Interviewer: A tryptophan stands out on a helix near the start of the target, an Ig-like domain-containing protein from Neoptera. Here are the sequences.

Target: MRSFSRWKLLSGVVEELLFDGNGQISQTEIEPEFLQPLENLTVTQGRDVVFTCVVNHLGQYKVAWIKSDSKAILAIHTHLVAHNLRLGVTHNGHNTWKLHISNVQKNDSGTYMCQINTDPMRSQTSLLNY

Starting binder: SQALLLGFMMRLESFKEPLKRLRKDRKEGKLTKRVIKSYLRPLLKFIRYFGRNTQKPLSKEQRAVADEAEKVAVESIKILAEELAKQ

Folding the sequences together gives this model.
């Protein structure tokens, strides 16, 4: 019987630490933005494909890859979540996240999504045609 | 729902590196008052996100992630409060 009060208590403690004689702290945050849409891809059997998500000002936010028609979480940031050996995720150290699918199979077709954990979440969608 | 679980997982993931860095900064004696406040601001957003999104019953998976997030928040608060008291 303390779940709500726990989070409220924790936020109250942090607020007091921030309010230590400095008053209300106003913060302007630069929200991340997608620099380009994801492109739809058409692929023949056995080829490799790469989805490219380019995000400016990501900061502390994370990118997730989702197969949105199956609602499967594929990767969060640089870590694969899905148990599929043909998937890979790479990051260029800056603003570009890539989802790799090697040896594309018929069941890989469908919609894929690059999501950013802003509030509300923002996303770009791509269709993989097989 | 799946959207809430994803949001929980992404928010928890986004705070793992800050917590590691906070532990390192403490060990190296780099936690000045200004640096402590730079950690506190994102921590407040993290706590408020989970406070808003745990008002209703959670699935087993959602609850597990929220419980881990609480542990992260509690450890972060402990470090920052103790270090701020030294200032």
């Amino acid at each position: 019987m303390r779940s709500f009060s726990r989070w409220k208590l924790l936020s109250g403690v942090v607020e007091e630490l921030l309010f230590d004689g400095n008053g209300q702290i106003s913060q302007t945050e630069i929200e991340p933005e997608f620099l380009q849409p994801l492109e739809n891809l058409t692929v023949t059997q056995g080829r490799d494909v790469v989805f490219t998500c380019v995000v400016n000002h990501l900061g502390q936010y994370k990118v997730a890859w989702i197969k949105s028609d199956s609602k499967a979480i594929l990767a969060i940031h640089t870590h694969l979540v899905a148990h599929n050996l043909r998937l890979g995720v790479t990051h260029n150290g800056h603003n570009t996240w890539k989802l790799h699918i090697s040896n594309v199979q018929k069941n890989d077709s469908g919609t894929y999504m690059c999501q950013i954990n802003t509030d509300p979440m923002r996303s770009q969608t791509s269709l993989l045609n097989y | 729902s799946q959207a809430l679980l994803l949001g929980f997982m992404m928010r928890l993931e986004s705070f793992k590196e800050p917590l590691k860095r906070l532990r390192k900064d403490r060990k190296e004696g780099k936690l000045t008052k200004r640096v402590i406040k730079s950690y506190l601001r994102p921590l407040l957003k993290f706590i408020r996100y989970f406070g808003r999104n745990t008002q209703k019953p959670l699935s087993k998976e959602q609850r597990a992630v929220a419980d881990e997030a609480e542990k992260v928040a509690v450890e972060s608060i402990k470090i920052l409060a103790e270090e701020l008291a030294k200032q």

How does the binder meet that tryptophan?

Designer: Every structure and every shift in binding discussed here is a prediction, not a measurement. The tryptophan is the target's W7. The binder's second and third helices surround it with I47, F50, A69 and E70, and continue along the target's L10, V14, L17 and L18. The binder's first helix lies across the target's strands, near K62, I66, I76 and N117. Each trial alters the parent sequence, the best binder so far.

Interviewer: The first trial is R11N, in the binder's first helix. What happens?

Designer: Predicted binding is improved. The arginine hydrogen bonds to the backbone of the target's N117. Asparagine also bonds to that residue, and the binder's S14 gains hydrogen bonds to N117 and the backbone of the target's Q60. A shorter side chain may let the helix settle closer. R11N enters the parent sequence.

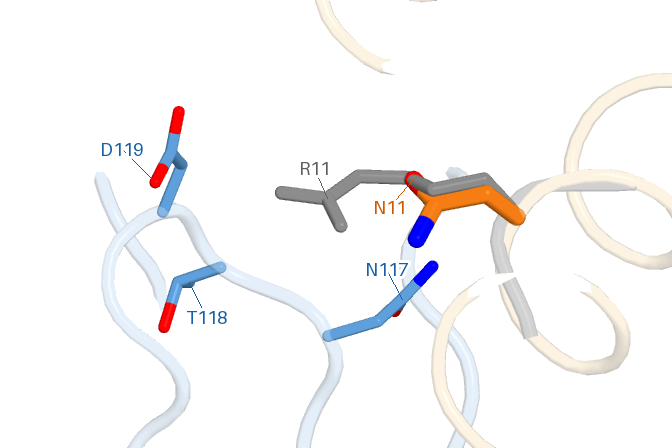
R11N beside the target's N117, T118 and D119, with the old side chain gray, the new one orange and target residues blue. The close-ups each come from a single predicted structure, whose polar contacts are dashed; some don't hold up in repeat predictions, and the text doesn't count them.

Interviewer: What about N11H, S14A and K37R together?

Designer: Predicted binding is essentially unchanged, so the parent sequence stays. Histidine bonds to the backbone of the target's N117, while alanine loses the serine's hydrogen bonds but still touches the target's K62. In the second helix, arginine keeps the lysine's bond to the backbone of the target's L18. The serine's bonds appear dispensable, at least in this combination.

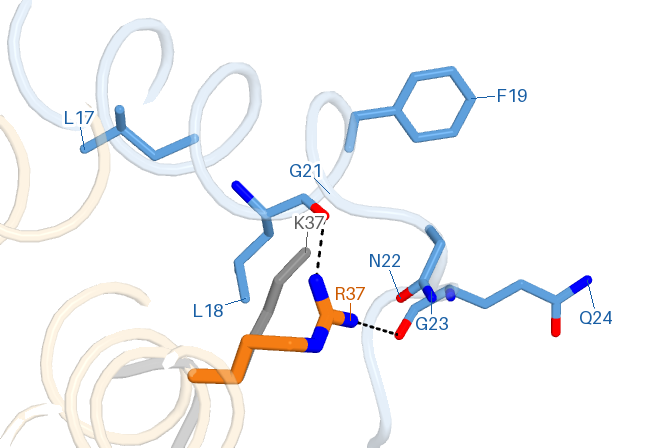
K37R near the target's L18, N22 and G23.

Interviewer: And two tryptophans in the second helix, K37W and L44W?

Designer: The pair is predicted to be harmless, but brings no gain and is not kept. W37 trades a backbone hydrogen bond for contact with the target's N22, still touching L18. W44 leaves the target's S11, reaches L18 and hydrogen bonds to E15, while the binder's R48 loses its salt bridge to E15. Gains and losses plausibly cancel.

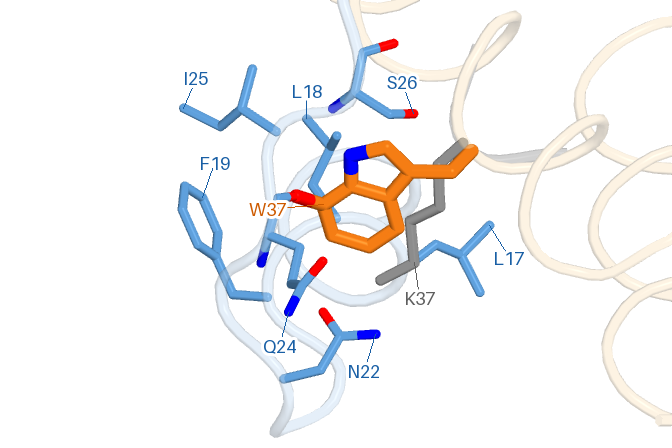
K37W near the target's L18 and N22.

Interviewer: How do L40I and R48Y fare in that same helix?

Designer: They leave predicted affinity about where it is, and neither is adopted. Isoleucine holds the target's L17 and L18 but loses V14, which the binder's I47 picks up. Tyrosine rests against the target's S11 and replaces the salt bridge to E15 with a hydrogen bond, suggesting that a neutral donor can serve there.

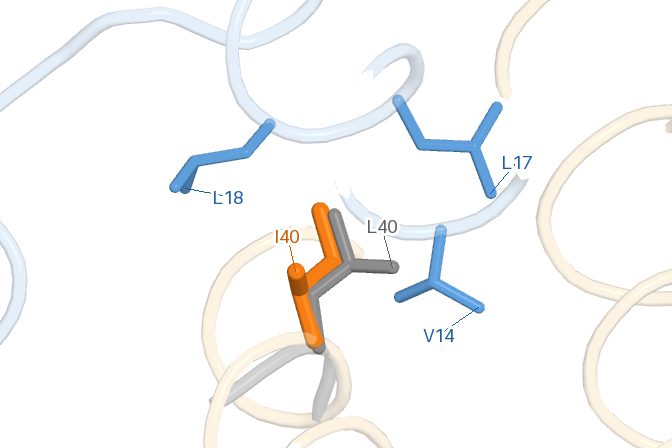
L40I beside the target's V14, L17 and L18.

Interviewer: Next come M9W in the first helix and L44Y in the second.

Designer: Predicted affinity decreases, and both are dropped. W9 lies against the target's I76, as methionine does, and Y44 adds the target's L18 to the leucine's contacts. But the binder's L40, K45 and R48 lose links to the target's V14, Y61 and E15. Those same losses are tolerated alongside L44W, which supplies its own bond to E15. Tyrosine's lack of that bond might matter, or the cost may come from M9W.

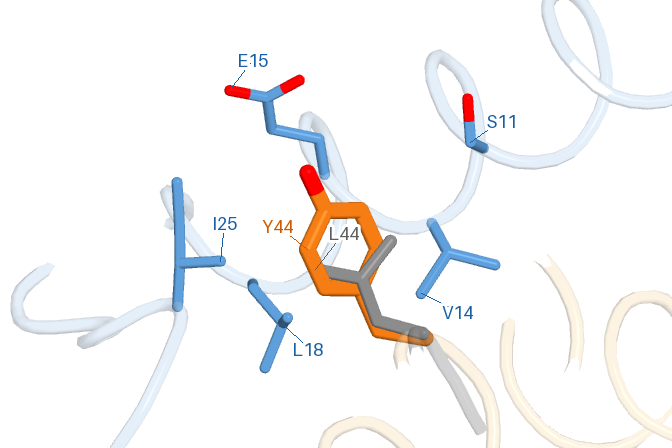
L44Y among the target's S11, V14, E15 and L18.

Interviewer: What follows from Q2E, L6W and F50I?

Designer: The combination is predicted to be harmful and is set aside. No reliable bound arrangement emerges, so the new contacts are unknown. In the parent sequence, Q2 bonds to the backbone of the target's K71, L6 sits against its I66 and I73, and F50 meets its W7. Crowding at position 6 or lost aromatic packing at 50 are only guesses.

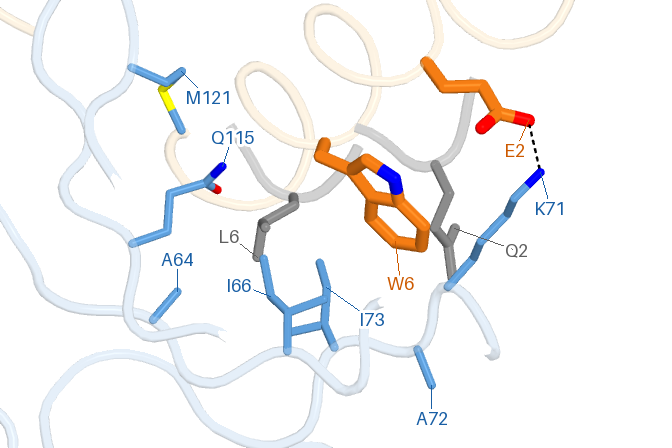
L6W and Q2E near the target's I66, K71 and I73.

Interviewer: Suppose the changes are L44M, K45E and, in the third helix, A66E.

Designer: Predicted binding is reduced, so the parent sequence stands. Methionine keeps the leucine's partners. Where alanine only grazes the target's W7, E66 hydrogen bonds to it and forms a salt bridge with the target's R6. However, E45 loses the lysine's bond to the target's Y61 and puts negative charge near its E29 and E31. Repulsion could outweigh the new contacts, though K45E is not tested alone.

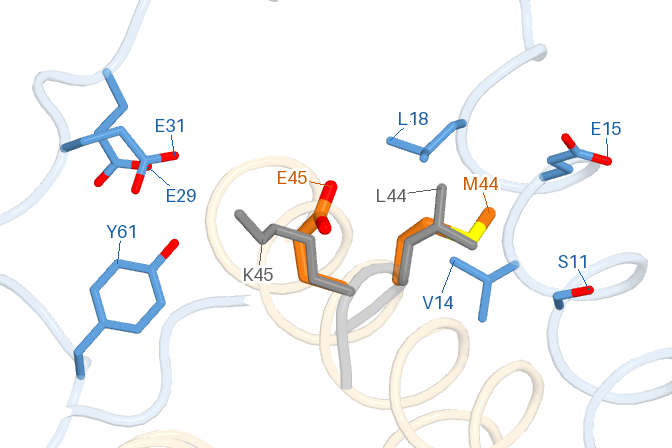
L44M and K45E near the target's V14, E15, E29, E31 and Y61.

Interviewer: Back in the first helix, what of Q2L, M9R and E13D?

Designer: These are predicted to be harmful together, and none is retained. Leucine touches the target's K71 without glutamine's hydrogen bond. R9 hardly reaches the target's I76, and the shorter D13 loses I76 and only brushes K62. Leaving that hydrophobic isoleucine less covered is a reasonable explanation.

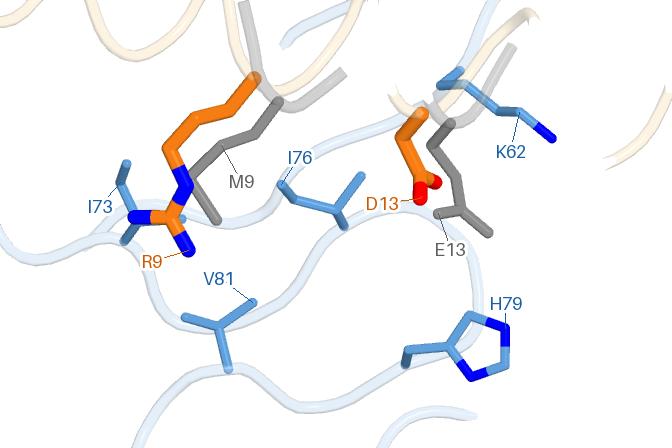
E13D and M9R near the target's K62 and I76.

Interviewer: What does F46I do by itself?

Designer: Predicted affinity increases, and the change joins the parent sequence. Neither side chain at this second-helix position makes a lasting contact with the target. Elsewhere, the binder's F15 gains the target's W7 and its P42 gains Q60, while a few other contacts lapse. The effect seems indirect, perhaps a resettling of the binder's helices around a smaller residue.

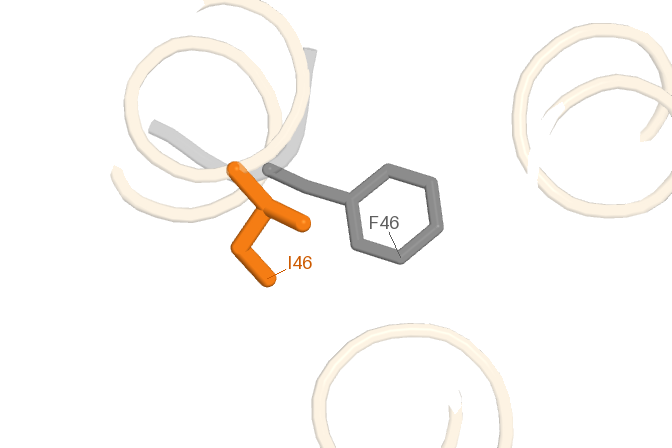
F46I, with no target residue close enough to be drawn.

Interviewer: And R52M, toward the end of that helix?

Designer: It is predicted to be harmful and is not taken forward. Arginine forms a salt bridge with D119 in a target loop, whereas uncharged methionine finds no stable partner. Some contacts appear elsewhere, but with a single change, the lost charge pair is the likeliest cause.

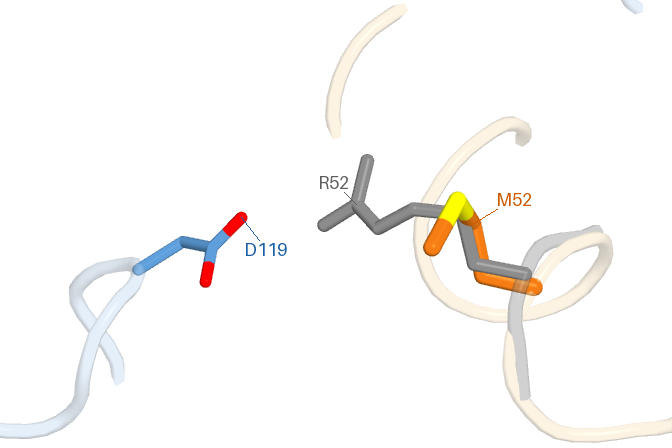
R52M beside the target's D119.

Interviewer: How about Q2D with M10Y, both in the first helix?

Designer: Predicted binding is greatly reduced, and the pair is discarded. Position 2 goes from a glancing contact with the target's K71 to none that persists. Methionine nestles among the target's V63, A64, I116, N117 and M121. Tyrosine bonds to the backbone of the target's Q115 but loses V63 and I116, and the binder's L6, M9 and N11 lose contacts too. A rigid ring may prop the helix away, although Q2D could contribute.

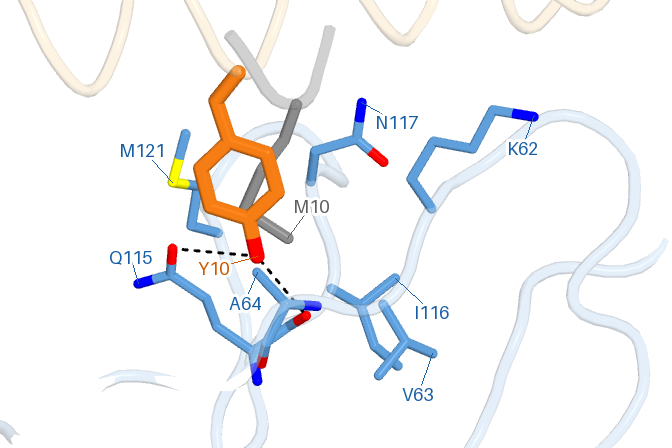
M10Y among the target's V63, A64, Q115, I116, N117 and M121.

Interviewer: What is the outcome of V74I, in the third helix?

Designer: Predicted binding is effectively unchanged, and valine stays. Both branched, hydrophobic side chains rest on the target's L10, so the extra carbon apparently finds nothing more to cover.

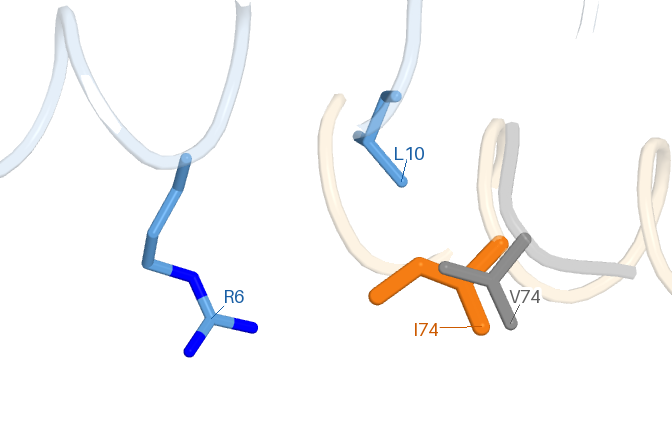
V74I near the target's R6 and L10.

Interviewer: Now take E13H and F50W.

Designer: Predicted affinity decreases sharply, so neither is kept. Histidine retains the target's I76 but loses K62, a lysine whose charge suits glutamate. W50 still meets the target's W7, as phenylalanine does. Lost charge pairing or an oversized ring might be responsible, but the contacts scarcely explain so large a drop.

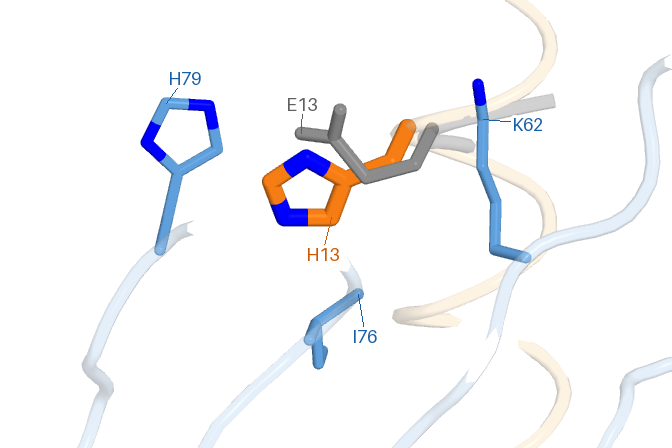
E13H near the target's K62, I76 and H79.

Interviewer: What about D67E, in the third helix?

Designer: The change is predicted to be harmless, with no benefit to carry forward. Neither acid holds a steady contact with the target, and the charge is the same, so the extra length seems to matter little.

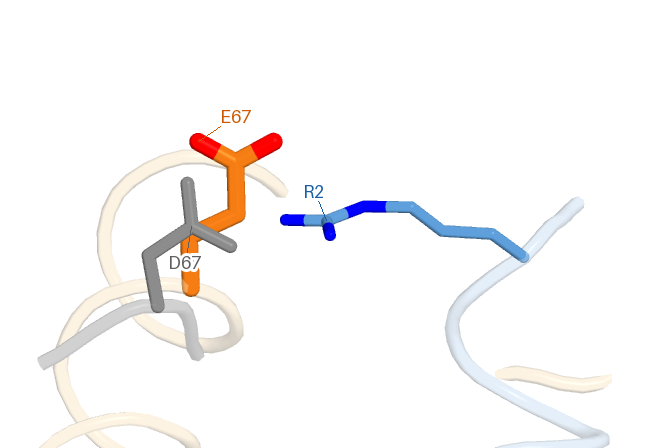
D67E with the target's R2 nearby.

Interviewer: Consider N11A together with R48L.

Designer: Predicted binding is reduced, and the parent sequence remains as it is. Alanine cannot make the asparagine's hydrogen bond to the target's N117, and the binder's S14 loses its bond there too. Leucine gives up the salt bridge to the target's E15 and merely skims S11. Unlike the histidine and tyrosine tolerated earlier at these positions, neither can hydrogen bond through its side chain, which may be the problem.

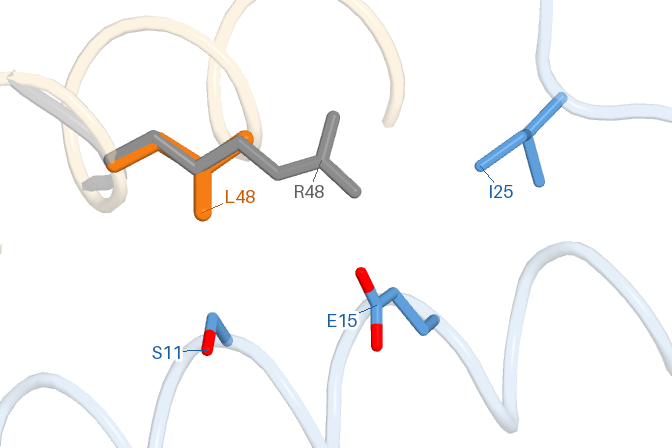
R48L near the target's S11 and E15.

Interviewer: How do E17D and R21K turn out, farther along the first helix?

Designer: The pair is predicted to be helpful, and both enter the parent sequence. Aspartate keeps the glutamate's salt bridge to the target's K62, while lysine gives up the arginine's faint touch on the target's Q60. A shorter acid might hold the bridge with less loss of freedom, but the contacts do not establish why the pair gains.

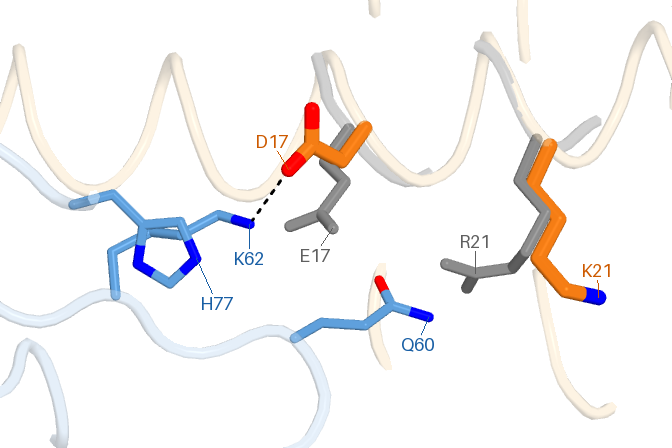
E17D and R21K near the target's Q60, K62 and H77.

Interviewer: And Y49A in the second helix, with R63Q and A73S in the third?

Designer: Predicted affinity increases, and all three are carried forward. Alanine touches the target's D119, where tyrosine has no firm contact. Q63 newly grazes the target's S3, and S73 touches its W7 more lightly than alanine does. The binder's I46 now reaches the target's Y61, K45 shifts from Y61 toward E29, and M10 regains a backbone hydrogen bond to N117. Less bulk may allow a closer approach, but no one change can take the credit.

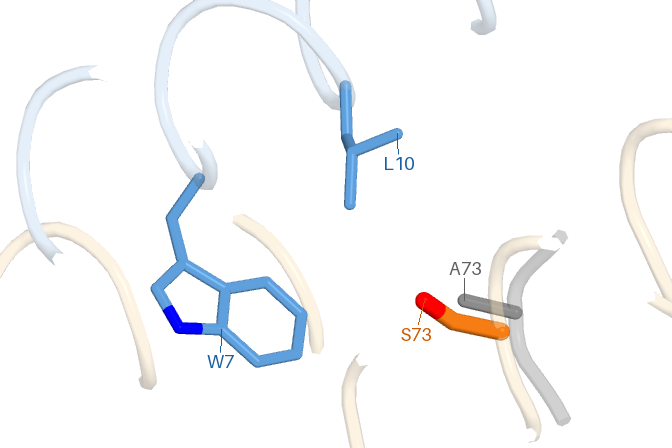
A73S beside the target's W7 and L10.

Interviewer: What happens with L12S, in the first helix?

Designer: It is predicted to be very harmful, and leucine stays. Neither residue has a sustained contact with the target, yet the binder's M10, K37 and T54 lose links to the target's K62, L18 and S3. Such scattered losses suggest that leucine supports the binder's own fold, which a small polar serine would do poorly.

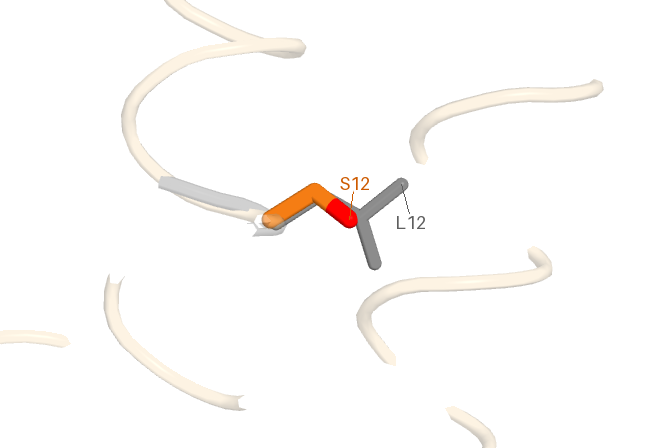
L12S, with no target residue near enough to show.

Interviewer: And P42D, in the second helix?

Designer: Predicted binding is much reduced, so proline remains. Both residues touch the target's Q60, but the binder's K45 loses its salt bridge to the target's E31, and its M10 and V74 lose the target's K62 and L10. Proline may set a useful bend in the helix, or aspartate may sit badly near the target's acidic loop.

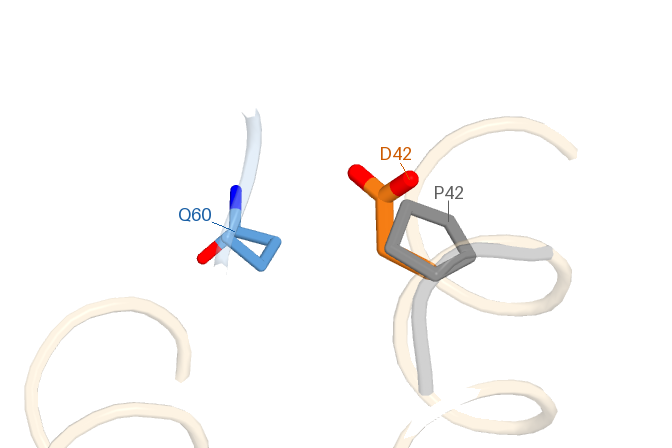
P42D beside the target's Q60.

Interviewer: Which design comes out best overall?

Designer: The one carrying R11N, E17D, R21K, F46I, Y49A, R63Q and A73S. Its predicted binding is greatly improved over the start, and its modelled interface is confident.

Final binder: SQALLLGFMMNLESFKDPLKKLRKDRKEGKLTKRVIKSYLRPLLKIIRAFGRNTQKPLSKEQQAVADEAEKVSVESIKILAEELAKQ

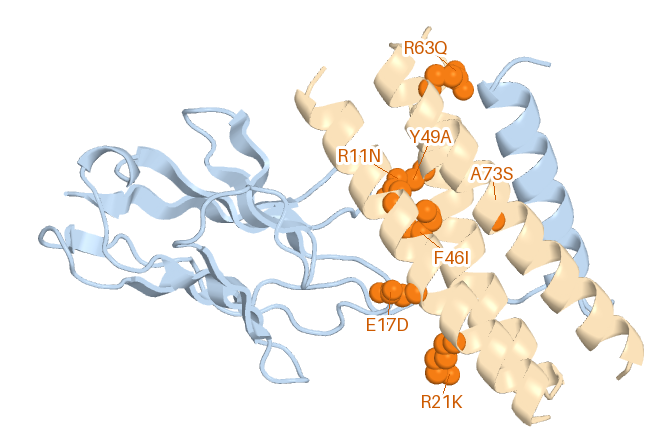
The whole final complex, with the target pale blue, the binder pale orange and side chains that differ from the start as orange spheres.

Interviewer: So what does this target want from a binder?

Designer: The predictions favor hydrophobic cover on two surfaces. The binder's F15, I47 and F50 gather around the target's W7, with L40, L44, V74 and I77 along the rest of that helix. The binder's L6, M9 and flexible M10 cover the strands.

Around these, they favor matched polar groups in the binder: asparagine at 11 for the target's N117, acids at 13 and 17 near K62, and E70 for R6. Positive charges at binder positions 45 and 52 face the target's E29, E31 and D119, and arginine or another hydrogen bond donor at 48 meets E15. Smaller residues at 46 and possibly 49 also suit the fit.

They disfavor removing the charge at binder position 52, or putting serine in place of L12 or aspartate in place of P42. Large rings at 6, 9 and 10, either replacement tried for F50, and an acid at 45 also look best avoided, though that evidence comes only from combined changes.